# Shaping a nanobody against a Comamonas Rap1a domain protein

A binder at this site must cover exposed leucine, isoleucine and phenylalanine side chains on a set of β-strands while accommodating the charged residues around them. Burying hydrocarbon is generally favorable, but polar groups that lose their water need new partners. The target is a Rap1a immunity protein domain-containing protein from Comamonas, and the binder is a nanobody.

Target sequence: MKTFISILMLLACGAVAAQPAPKLNERLLRAALEDSLKDADSAKFKNIRYKPSEVGLWKMCGQVNAKNGYGAYSGFERFIGFAIKNQGEPLQYLVLSIGEAAESLCAKDGLN

Starting nanobody: EVQLVESGGGLVQAGGSLRLSCVASGITIDGGAIAWYRQPPGNERDWVATIIRRSKYYADSVKGRFTVSRDNAKNTLYLQMNSLEPEDTATYYCWDIRRKIWGQGTLVTVSS

Predicted complex (target, then binder):
């Protein structure tokens, strides 16, 4: 009986070891950009790239285009951030920077 | 109550050093994602540095001069600022990603 419990633990550990990057959730990504954009709800995304850092943590780069303070789209800008997914917890995004700083950092990691 | 409180700001001459602290209460910062931002007078808030678990990231403008670190026993995030320039003058904030909480800021003034 106790041997079967040990087998179940091993199966759970094996399932965690090779996690792919999480599927993009644009609603959550817009929410993570609310402090950085005038109109995060209008944001359009493209070219989302990931680089694994640790289990459940990916460096993320992409491009975002959102309406400015005049209600106009003015073009895609690079952003850099992270995707964070721990077992049993919701997906989280952190956006660190948009623009020139993000361009440089994304290029240094080959995520442009 | 969950709070982040920055301290250590002040007036310093160009070429000098300061160490900022961000003390967390009501939460544990161990293993989490916490960032430093700064807001220069009359400008928007800019990303400075981030620590996520053991990984550290810096804006190009501060790389090699600033170091972020974490003391889990004191529940405190640090920003060591060396070779300060007048352009580093700003109110510095810490930011907890998971809880979406800003500190109240600490003013750094670098005189020429």
């Amino acid at each position: 009986m106790k041997t079967f419990i040990s087998i179940l633990m091993l199966l759970a550990c094996g399932a965690v070891a090779a996690q792919p990057a999480p599927k993009l959730n644009e609603r959550l990504l817009r929410a993570a950009l609310e402090d950085s954009l005038k109109d995060a709800d209008s944001a359009k995304f493209k070219n989302i790239r990931y680089k694994p850092s640790e289990v459940g943590l990916w460096k993320m780069c992409g491009q975002v285009n959102a309406k400015n303070g005049y209600g106009a789209y003015s073009g895609f800008e690079r952003f850099i951030g992270f995707a964070i997914k721990n077992q049993g917890e919701p997906l989280q995004y952190l956006v660190l920077s948009i623009g020139e700083a993000a361009e440089s950092l994304c290029a240094k990691d080959g995520l442009n | 109550e969950v709070q982040l409180v920055e301290s250590g700001g002040g007036l310093v001459q160009a070429g000098g050093s300061l160490r900022l602290s961000c003390v967390a209460s009501g939460i544990t910062i161990d293993g989490g994602a916490i960032a430093w931002y700064r807001q220069p007078p009359g400008n928007e808030r800019d990303w400075v540095a981030t620590i996520i678990r053991r990984s550290k990231y810096y804006a190009d403008s501060v790389k090699g001069r600033f170091t972020v670190s974490r003391d889990n026993a004191k529940n405190t995030l640090y920003l060591q600022m060396n070779s300060l320039e007048p352009e580093d003058t700003a109110t510095y904030y810490c930011w907890d990603i998971r809880r979406k909480i800003w500190g109240q800021g600490t003013l750094v003034t670098v005189s020429s």

Numbering runs sequentially along each chain, without antibody conventions. All structures and effects here are computed, and none has been confirmed by experiment. Each variant is made from and compared with the parent, meaning the best design so far.

## CDR3 and CDR1 at the margins

The first edit, p.Lys100Tyr, replaces a CDR3 lysine that only grazes target Ala31. This variant is predicted to bind more weakly. It has no reliable docked arrangement, so the cause is uncertain, though a rigid ring may fit beside this helix less easily than a flexible, charged chain.

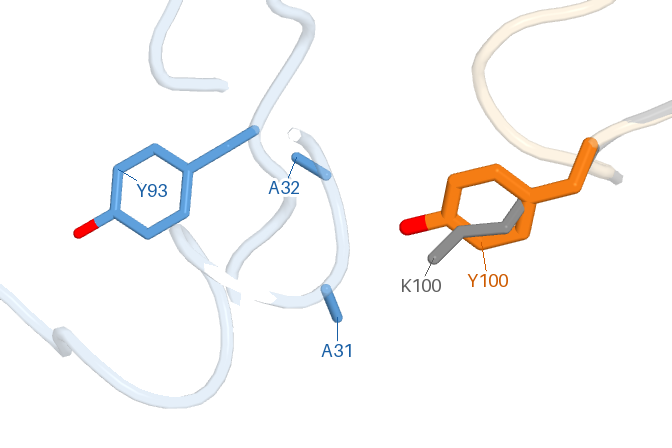
The p.Lys100Tyr variant is overlaid on the parent's pose near target Ala31, Ala32 and Tyr93, with the old side chain gray, the new one orange and target residues blue. Dashes in these pictures mark polar contacts in a single prediction; the description keeps to bonds found in a majority of the models.

In CDR1, p.Ala33Gly removes a methyl group in marginal contact with target Ile84. Predicted binding is essentially unchanged, and the parent stays. The glycine makes no consistent contact, while binder Asp60 loses its hydrogen bond to target Ser104 and settles against Lys108. The methyl apparently contributes little.

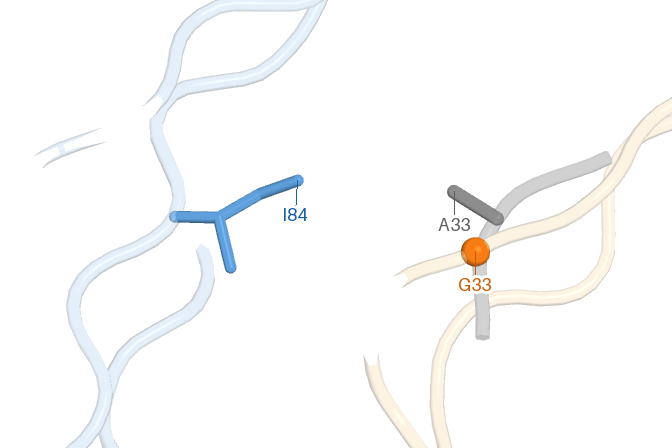
The p.Ala33Gly edit is shown beside target Ile84.

## CDR2 and its neighbors

The next variant combines p.Ile52Leu, p.Arg54Lys and p.Trp95Gln. In CDR2, Ile52 rests on target Leu57 and Phe82 and Arg54 brushes target Glu54, while Trp95 in CDR3 skims target Asp35 and Leu94. Together the edits leave predicted binding about the same and are not kept. Leu52 meets Leu57 and Ile84, Lys54 lies against Glu54, Gln95 finds no steady partner, and binder Asp60 loses its salt bridge to target Lys108. The conservative swaps may be tolerated, or gains and losses may cancel.

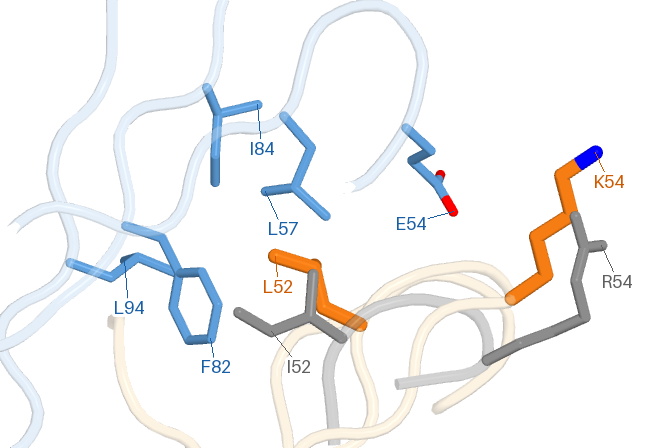
The p.Ile52Leu and p.Arg54Lys edits are shown with target Glu54, Leu57, Phe82 and Ile84.

With p.Arg53Pro, CDR2 gives up an arginine that lies along target Glu54, forms a salt bridge with it, and hydrogen-bonds to Asn86 and the Val55 backbone. The edit is predicted to destabilize the complex. No dependable pose emerges, plausibly because proline cannot donate those hydrogen bonds and also restricts the loop.

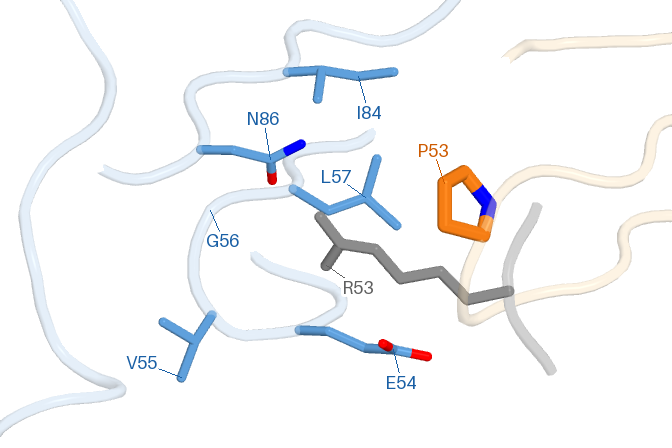
The p.Arg53Pro edit is shown near target Glu54, Val55 and Asn86.

Next, p.Ile52Ala, p.Arg54Gly and p.Arg98Trp together alter the contact with target Leu57 and Phe82, the light touch on Glu54, and a CDR3 contact with Gln92, respectively. Predicted binding is weaker. The variant cannot be placed with confidence. Lost hydrophobic bulk, a looser loop or the large indole could each be responsible.

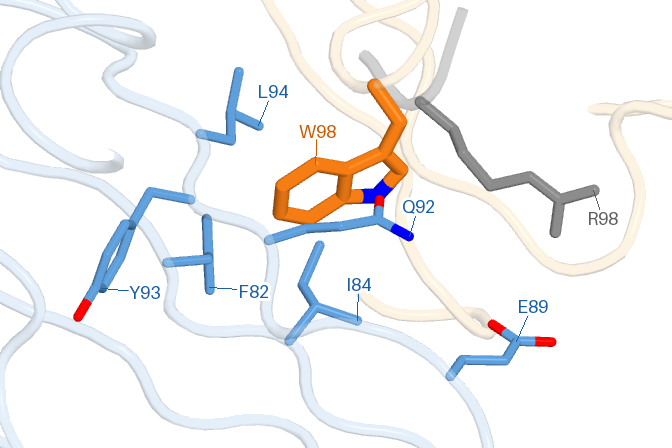
The p.Arg98Trp edit is overlaid on the parent's pose near target Ile84, Gln92 and Leu94.

Another combination, p.Ala33Leu, p.Ile52Gly and p.Trp95Tyr, changes the same Leu57 and Phe82 contact along with the glancing ones to target Ile84, Asp35 and Leu94. It is predicted to bind more weakly, and its position on the target is uncertain. Removing the side chain at binder position 52 could leave a hydrophobic gap, but the edits cannot be judged separately.

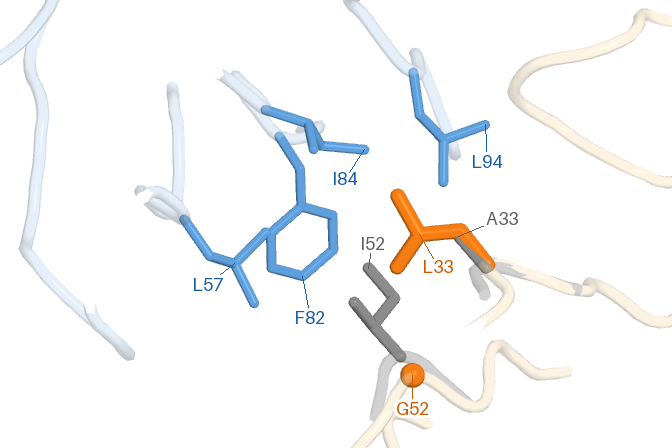
The p.Ile52Gly and p.Ala33Leu edits are overlaid on the parent's pose near target Leu57, Phe82 and Ile84.

## Where CDR2 meets the strands

The edit p.Ser55Thr adds a methyl group to a CDR2 serine that only just reaches target Ser53 and Glu54. This variant is predicted to bind much more tightly and becomes the parent. Thr55 hydrogen-bonds to Ser53 and Glu54, engages Glu54 through its backbone as well, and nestles against Leu57 and Phe82. Nearby, binder Tyr57 gains contacts with target Ile80 and Leu96 and a hydrogen bond to Asp109, although binder Arg53 loses its salt bridge. Threonine probably suits this boundary because it offers a hydroxyl to the polar side and a methyl to the hydrophobic side, while its branching steadies the loop.

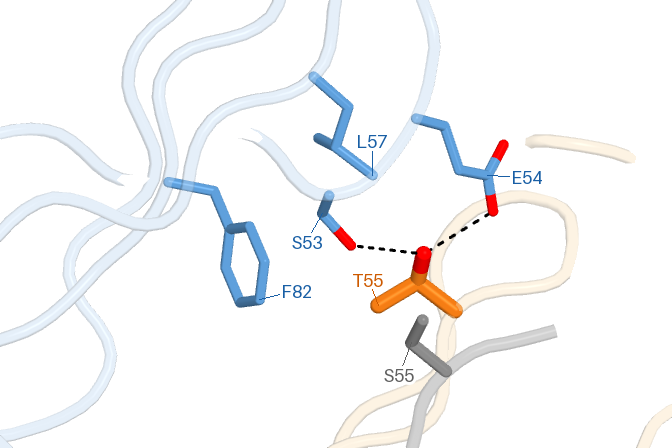
The p.Ser55Thr edit is shown among target Ser53, Glu54, Leu57 and Phe82.

Binder Tyr57 now lies against target Lys59, Ile80, Phe82, Leu96 and Leu105 and hydrogen-bonds to Asp109. Exchanging it through p.Tyr57Asn makes predicted binding weaker. Asparagine is left with a hydrogen bond to Lys59, and seems too short to reach the hydrophobic surface as well.

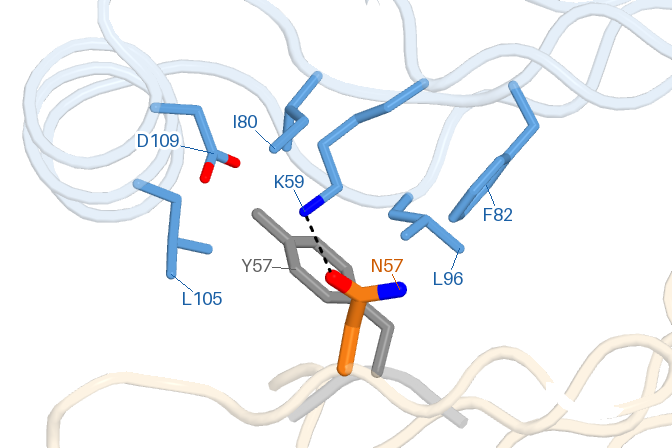
The p.Tyr57Asn edit is shown with target Lys59, Phe82, Leu96 and Asp109.

The edit p.Tyr57Ala trims the same ring, which spans from target Lys59 to Leu105, down to a methyl. It is predicted to destabilize the complex severely. No reliable pose remains, perhaps because alanine offers neither reach nor a polar group.

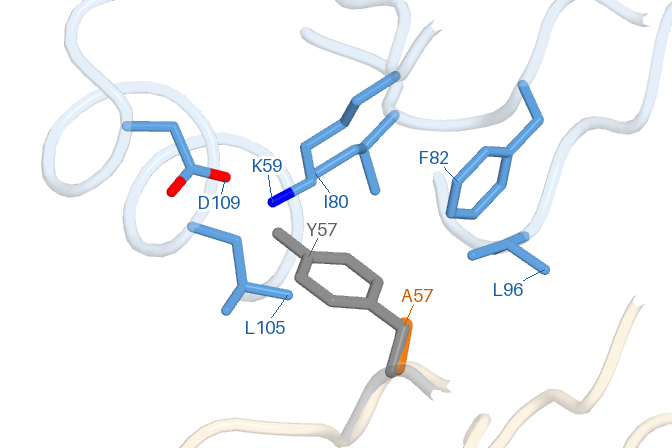
The p.Tyr57Ala edit is overlaid on the parent's pose near target Lys59, Phe82 and Leu96.

## Across the sheet and the adjoining loop

In CDR3, p.Ile97Tyr puts an aromatic ring in place of an isoleucine that sits on target Leu94. The variant is predicted to bind more weakly. Tyr97 reaches Leu96 as well as Leu94, but binder Arg54 and Thr55 lose their backbone hydrogen bonds to target Glu54, and binder Asp60 leaves target Leu105. In this parent, the ring may gain local contact by shifting the rest of the nanobody.

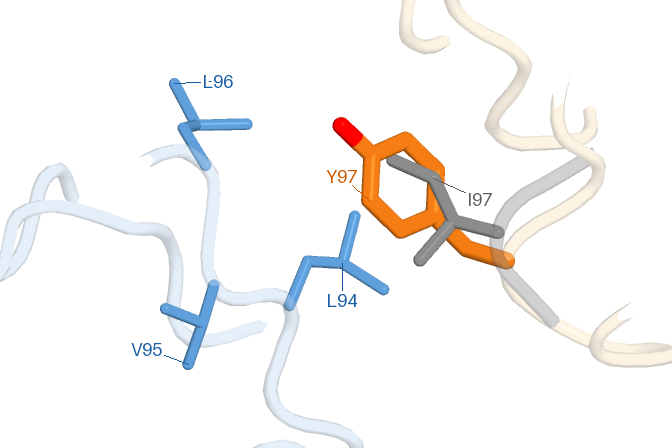
The p.Ile97Tyr edit is shown over target Leu94, Val95 and Leu96.

Back in CDR2, p.Tyr57Arg places a positive charge where the ring meets target Lys59, Asp109 and the hydrophobic residues between them. Predicted binding is far weaker. The docking is too uncertain to interpret, but repulsion from Lys59 or partial burial of the charge could outweigh any attraction to Asp109.

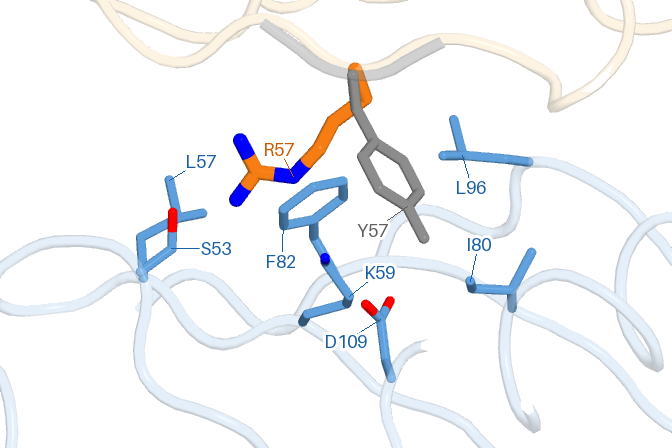
The p.Tyr57Arg edit is overlaid on the parent's pose near target Lys59, Leu96 and Asp109.

The edit p.Arg53Gly removes the side chain that still contacts target Glu54 and hydrogen-bonds to Val55 and Asn86. The variant is predicted to bind much more weakly and has no trustworthy pose. Since flexible glycine and rigid proline both do worse, the arginine's own contacts probably matter, even without the salt bridge.

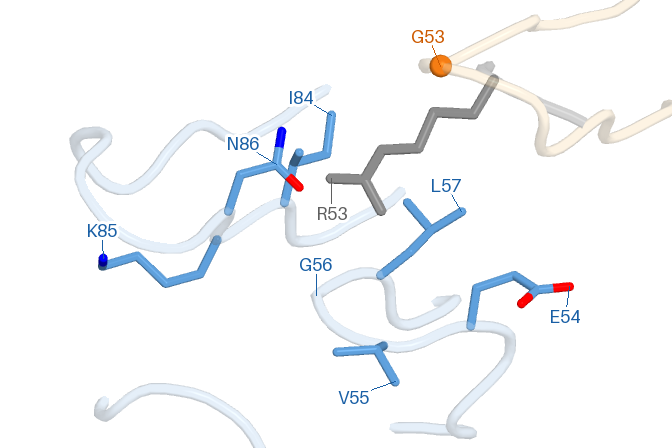
The p.Arg53Gly edit is shown beside target Glu54, Val55 and Asn86.

With p.Tyr57Pro, a compact ring replaces the tyrosine and its broad contact around target Phe82 and Leu96. This is predicted to destabilize the complex. Proline touches only Phe82 and offers no side-chain hydrogen bond. That remaining contact may be why the penalty is smaller than for alanine.

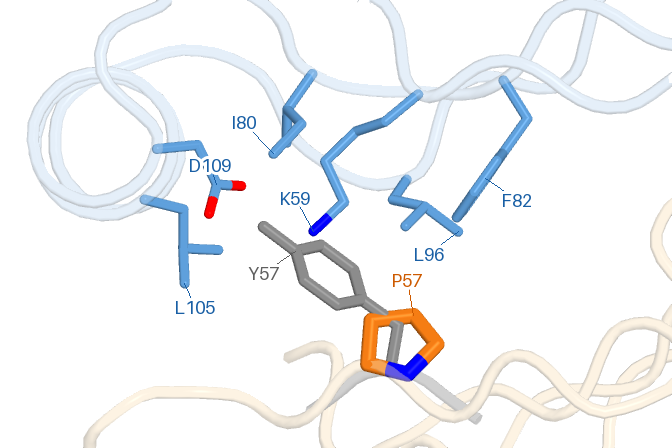
The p.Tyr57Pro edit is shown with target Lys59, Phe82 and Leu96.

The edit p.Ile52Thr keeps a branched side chain over target Leu57 and Phe82 but makes it smaller and polar. Predicted binding becomes much weaker, with no well-defined pose. A hydroxyl here probably gives up water without finding a partner, which would fit leucine being tolerated in the earlier combination.

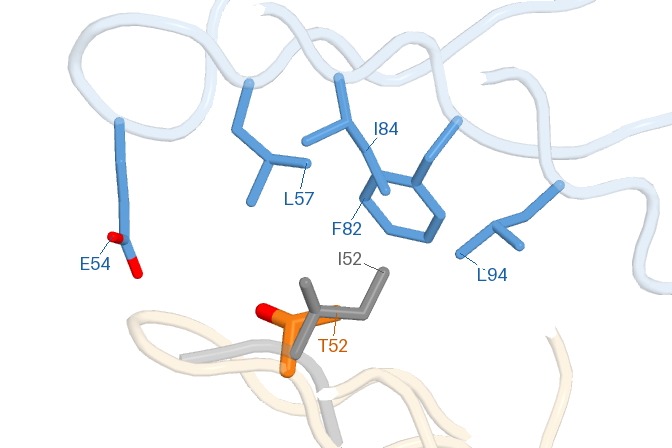
The p.Ile52Thr edit is overlaid on the parent's pose near target Leu57, Phe82 and Ile84.

Tested alone, p.Arg54Gly changes a binder residue that holds target Glu54 through a backbone hydrogen bond. This variant is predicted to bind more weakly. Gly54 has no stable contact, and binder Thr55 loses both its backbone bond to Glu54 and its contact with Phe82. Glycine could in principle make the same bond, so added flexibility is the likely cost.

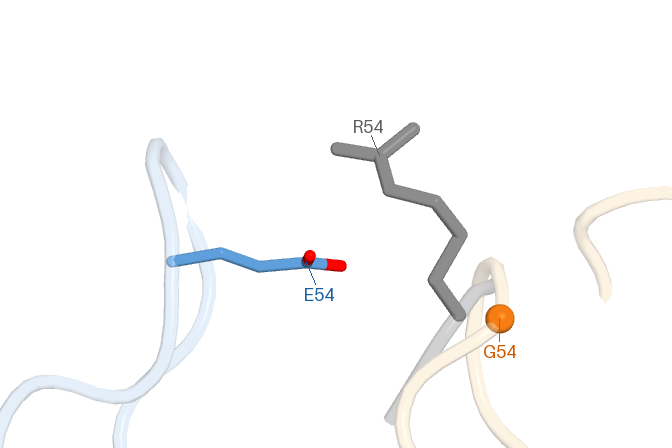
The p.Arg54Gly edit is shown next to target Glu54.

## The two flanks of the hydrophobic patch

The combination p.Arg54Gln, p.Ile97Tyr and p.Arg98Phe alters the residue whose backbone holds target Glu54, the isoleucine on Leu94, and an arginine now only brushing Gln92. It is predicted to stabilize the complex, and all three edits pass into the new parent. Gln54 preserves the backbone bond, Tyr97 stays on Leu94, and Phe98 spreads over Ile84, Gln92 and Leu94. That added hydrophobic coverage is an attractive explanation, but no variant isolates it. Tyr97 was unfavorable alone, so it is either helped by its new context or outweighed by the other edits.

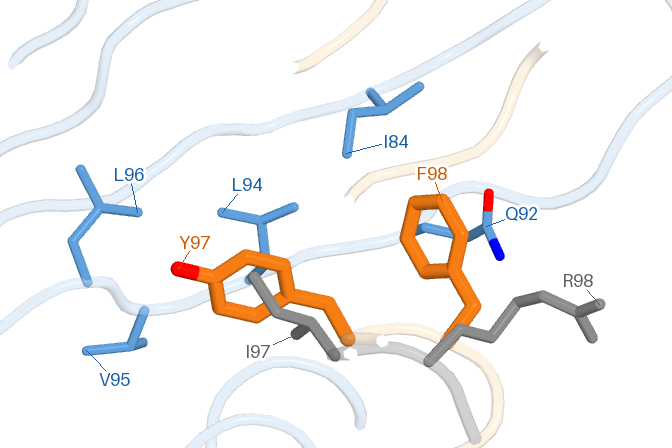
The p.Arg98Phe and p.Ile97Tyr edits are shown with target Ile84, Gln92, Leu94 and Leu96.

In this parent, p.Tyr57Gln replaces a ring that contacts target Lys59, Ile80, Leu96 and Leu105 and hydrogen-bonds to Asp109. Predicted binding is stronger, and the edit is kept. Gln57 hydrogen-bonds to Lys59 while resting against Leu96, a pairing that its extra methylene may allow where asparagine falls short. The contacts alone do not explain why it beats tyrosine, and the other substitutions here were made in a different parent.

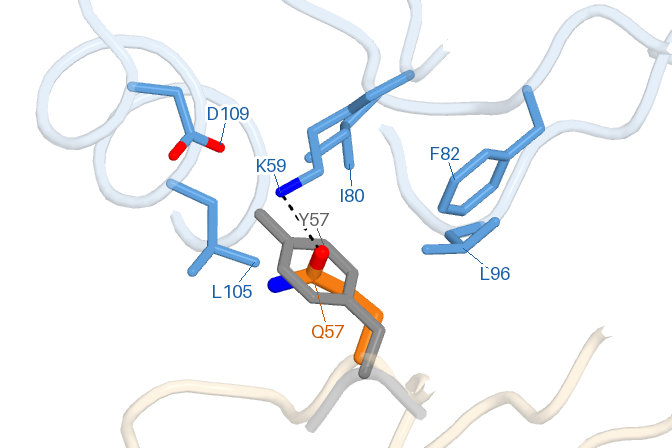
The p.Tyr57Gln edit is shown with target Lys59, Leu96, Leu105 and Asp109.

## The whole interface

The best design overall carries p.Arg54Gln, p.Ser55Thr, p.Tyr57Gln, p.Ile97Tyr and p.Arg98Phe. It is predicted to bind much more tightly than the starting nanobody, with a confidently modelled interface.

Final nanobody: EVQLVESGGGLVQAGGSLRLSCVASGITIDGGAIAWYRQPPGNERDWVATIIRQTKQYADSVKGRFTVSRDNAKNTLYLQMNSLEPEDTATYYCWDYFRKIWGQGTLVTVSS

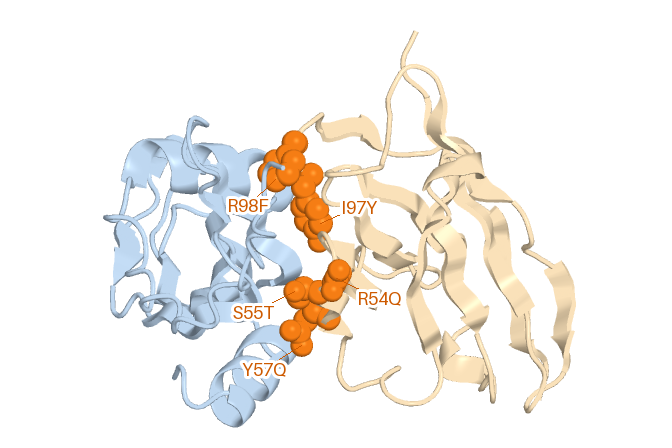
The final complex shows the target in pale blue, the binder in pale orange and the side chains that differ from the start as orange spheres.

The predictions favor hydrophobic cover for the target's strands, with polar partners around the edges. Binder position 52 suits an aliphatic residue such as isoleucine over target Leu57. Tyr97 and Phe98, supported only in combination with Gln54, cover target Ile84, Gln92 and Leu94. Along the polar edge, the binder does best with Arg53 reaching target Val55 and Asn86, a non-glycine residue at 54, and Thr55 joining target Ser53 and Glu54 to Phe82. Position 57 favors an uncharged side chain, glutamine or tyrosine, long enough to reach target Leu96 and able to hydrogen-bond.

The modelled complex also relies on unedited framework residues: Tyr37 bonds to the target's Leu96 backbone, Trp47 covers Leu96 and Leu105, and Asp60 pairs with Ser104 and Lys108. In CDR3, Lys100 ends up in a salt bridge with target Glu34. The predictions argue against a small polar residue at binder position 52, glycine or proline at 53, glycine at 54, short or positively charged residues at 57, tyrosine at 100, and extra bulk that gains local contact at the expense of CDR2's backbone bonds.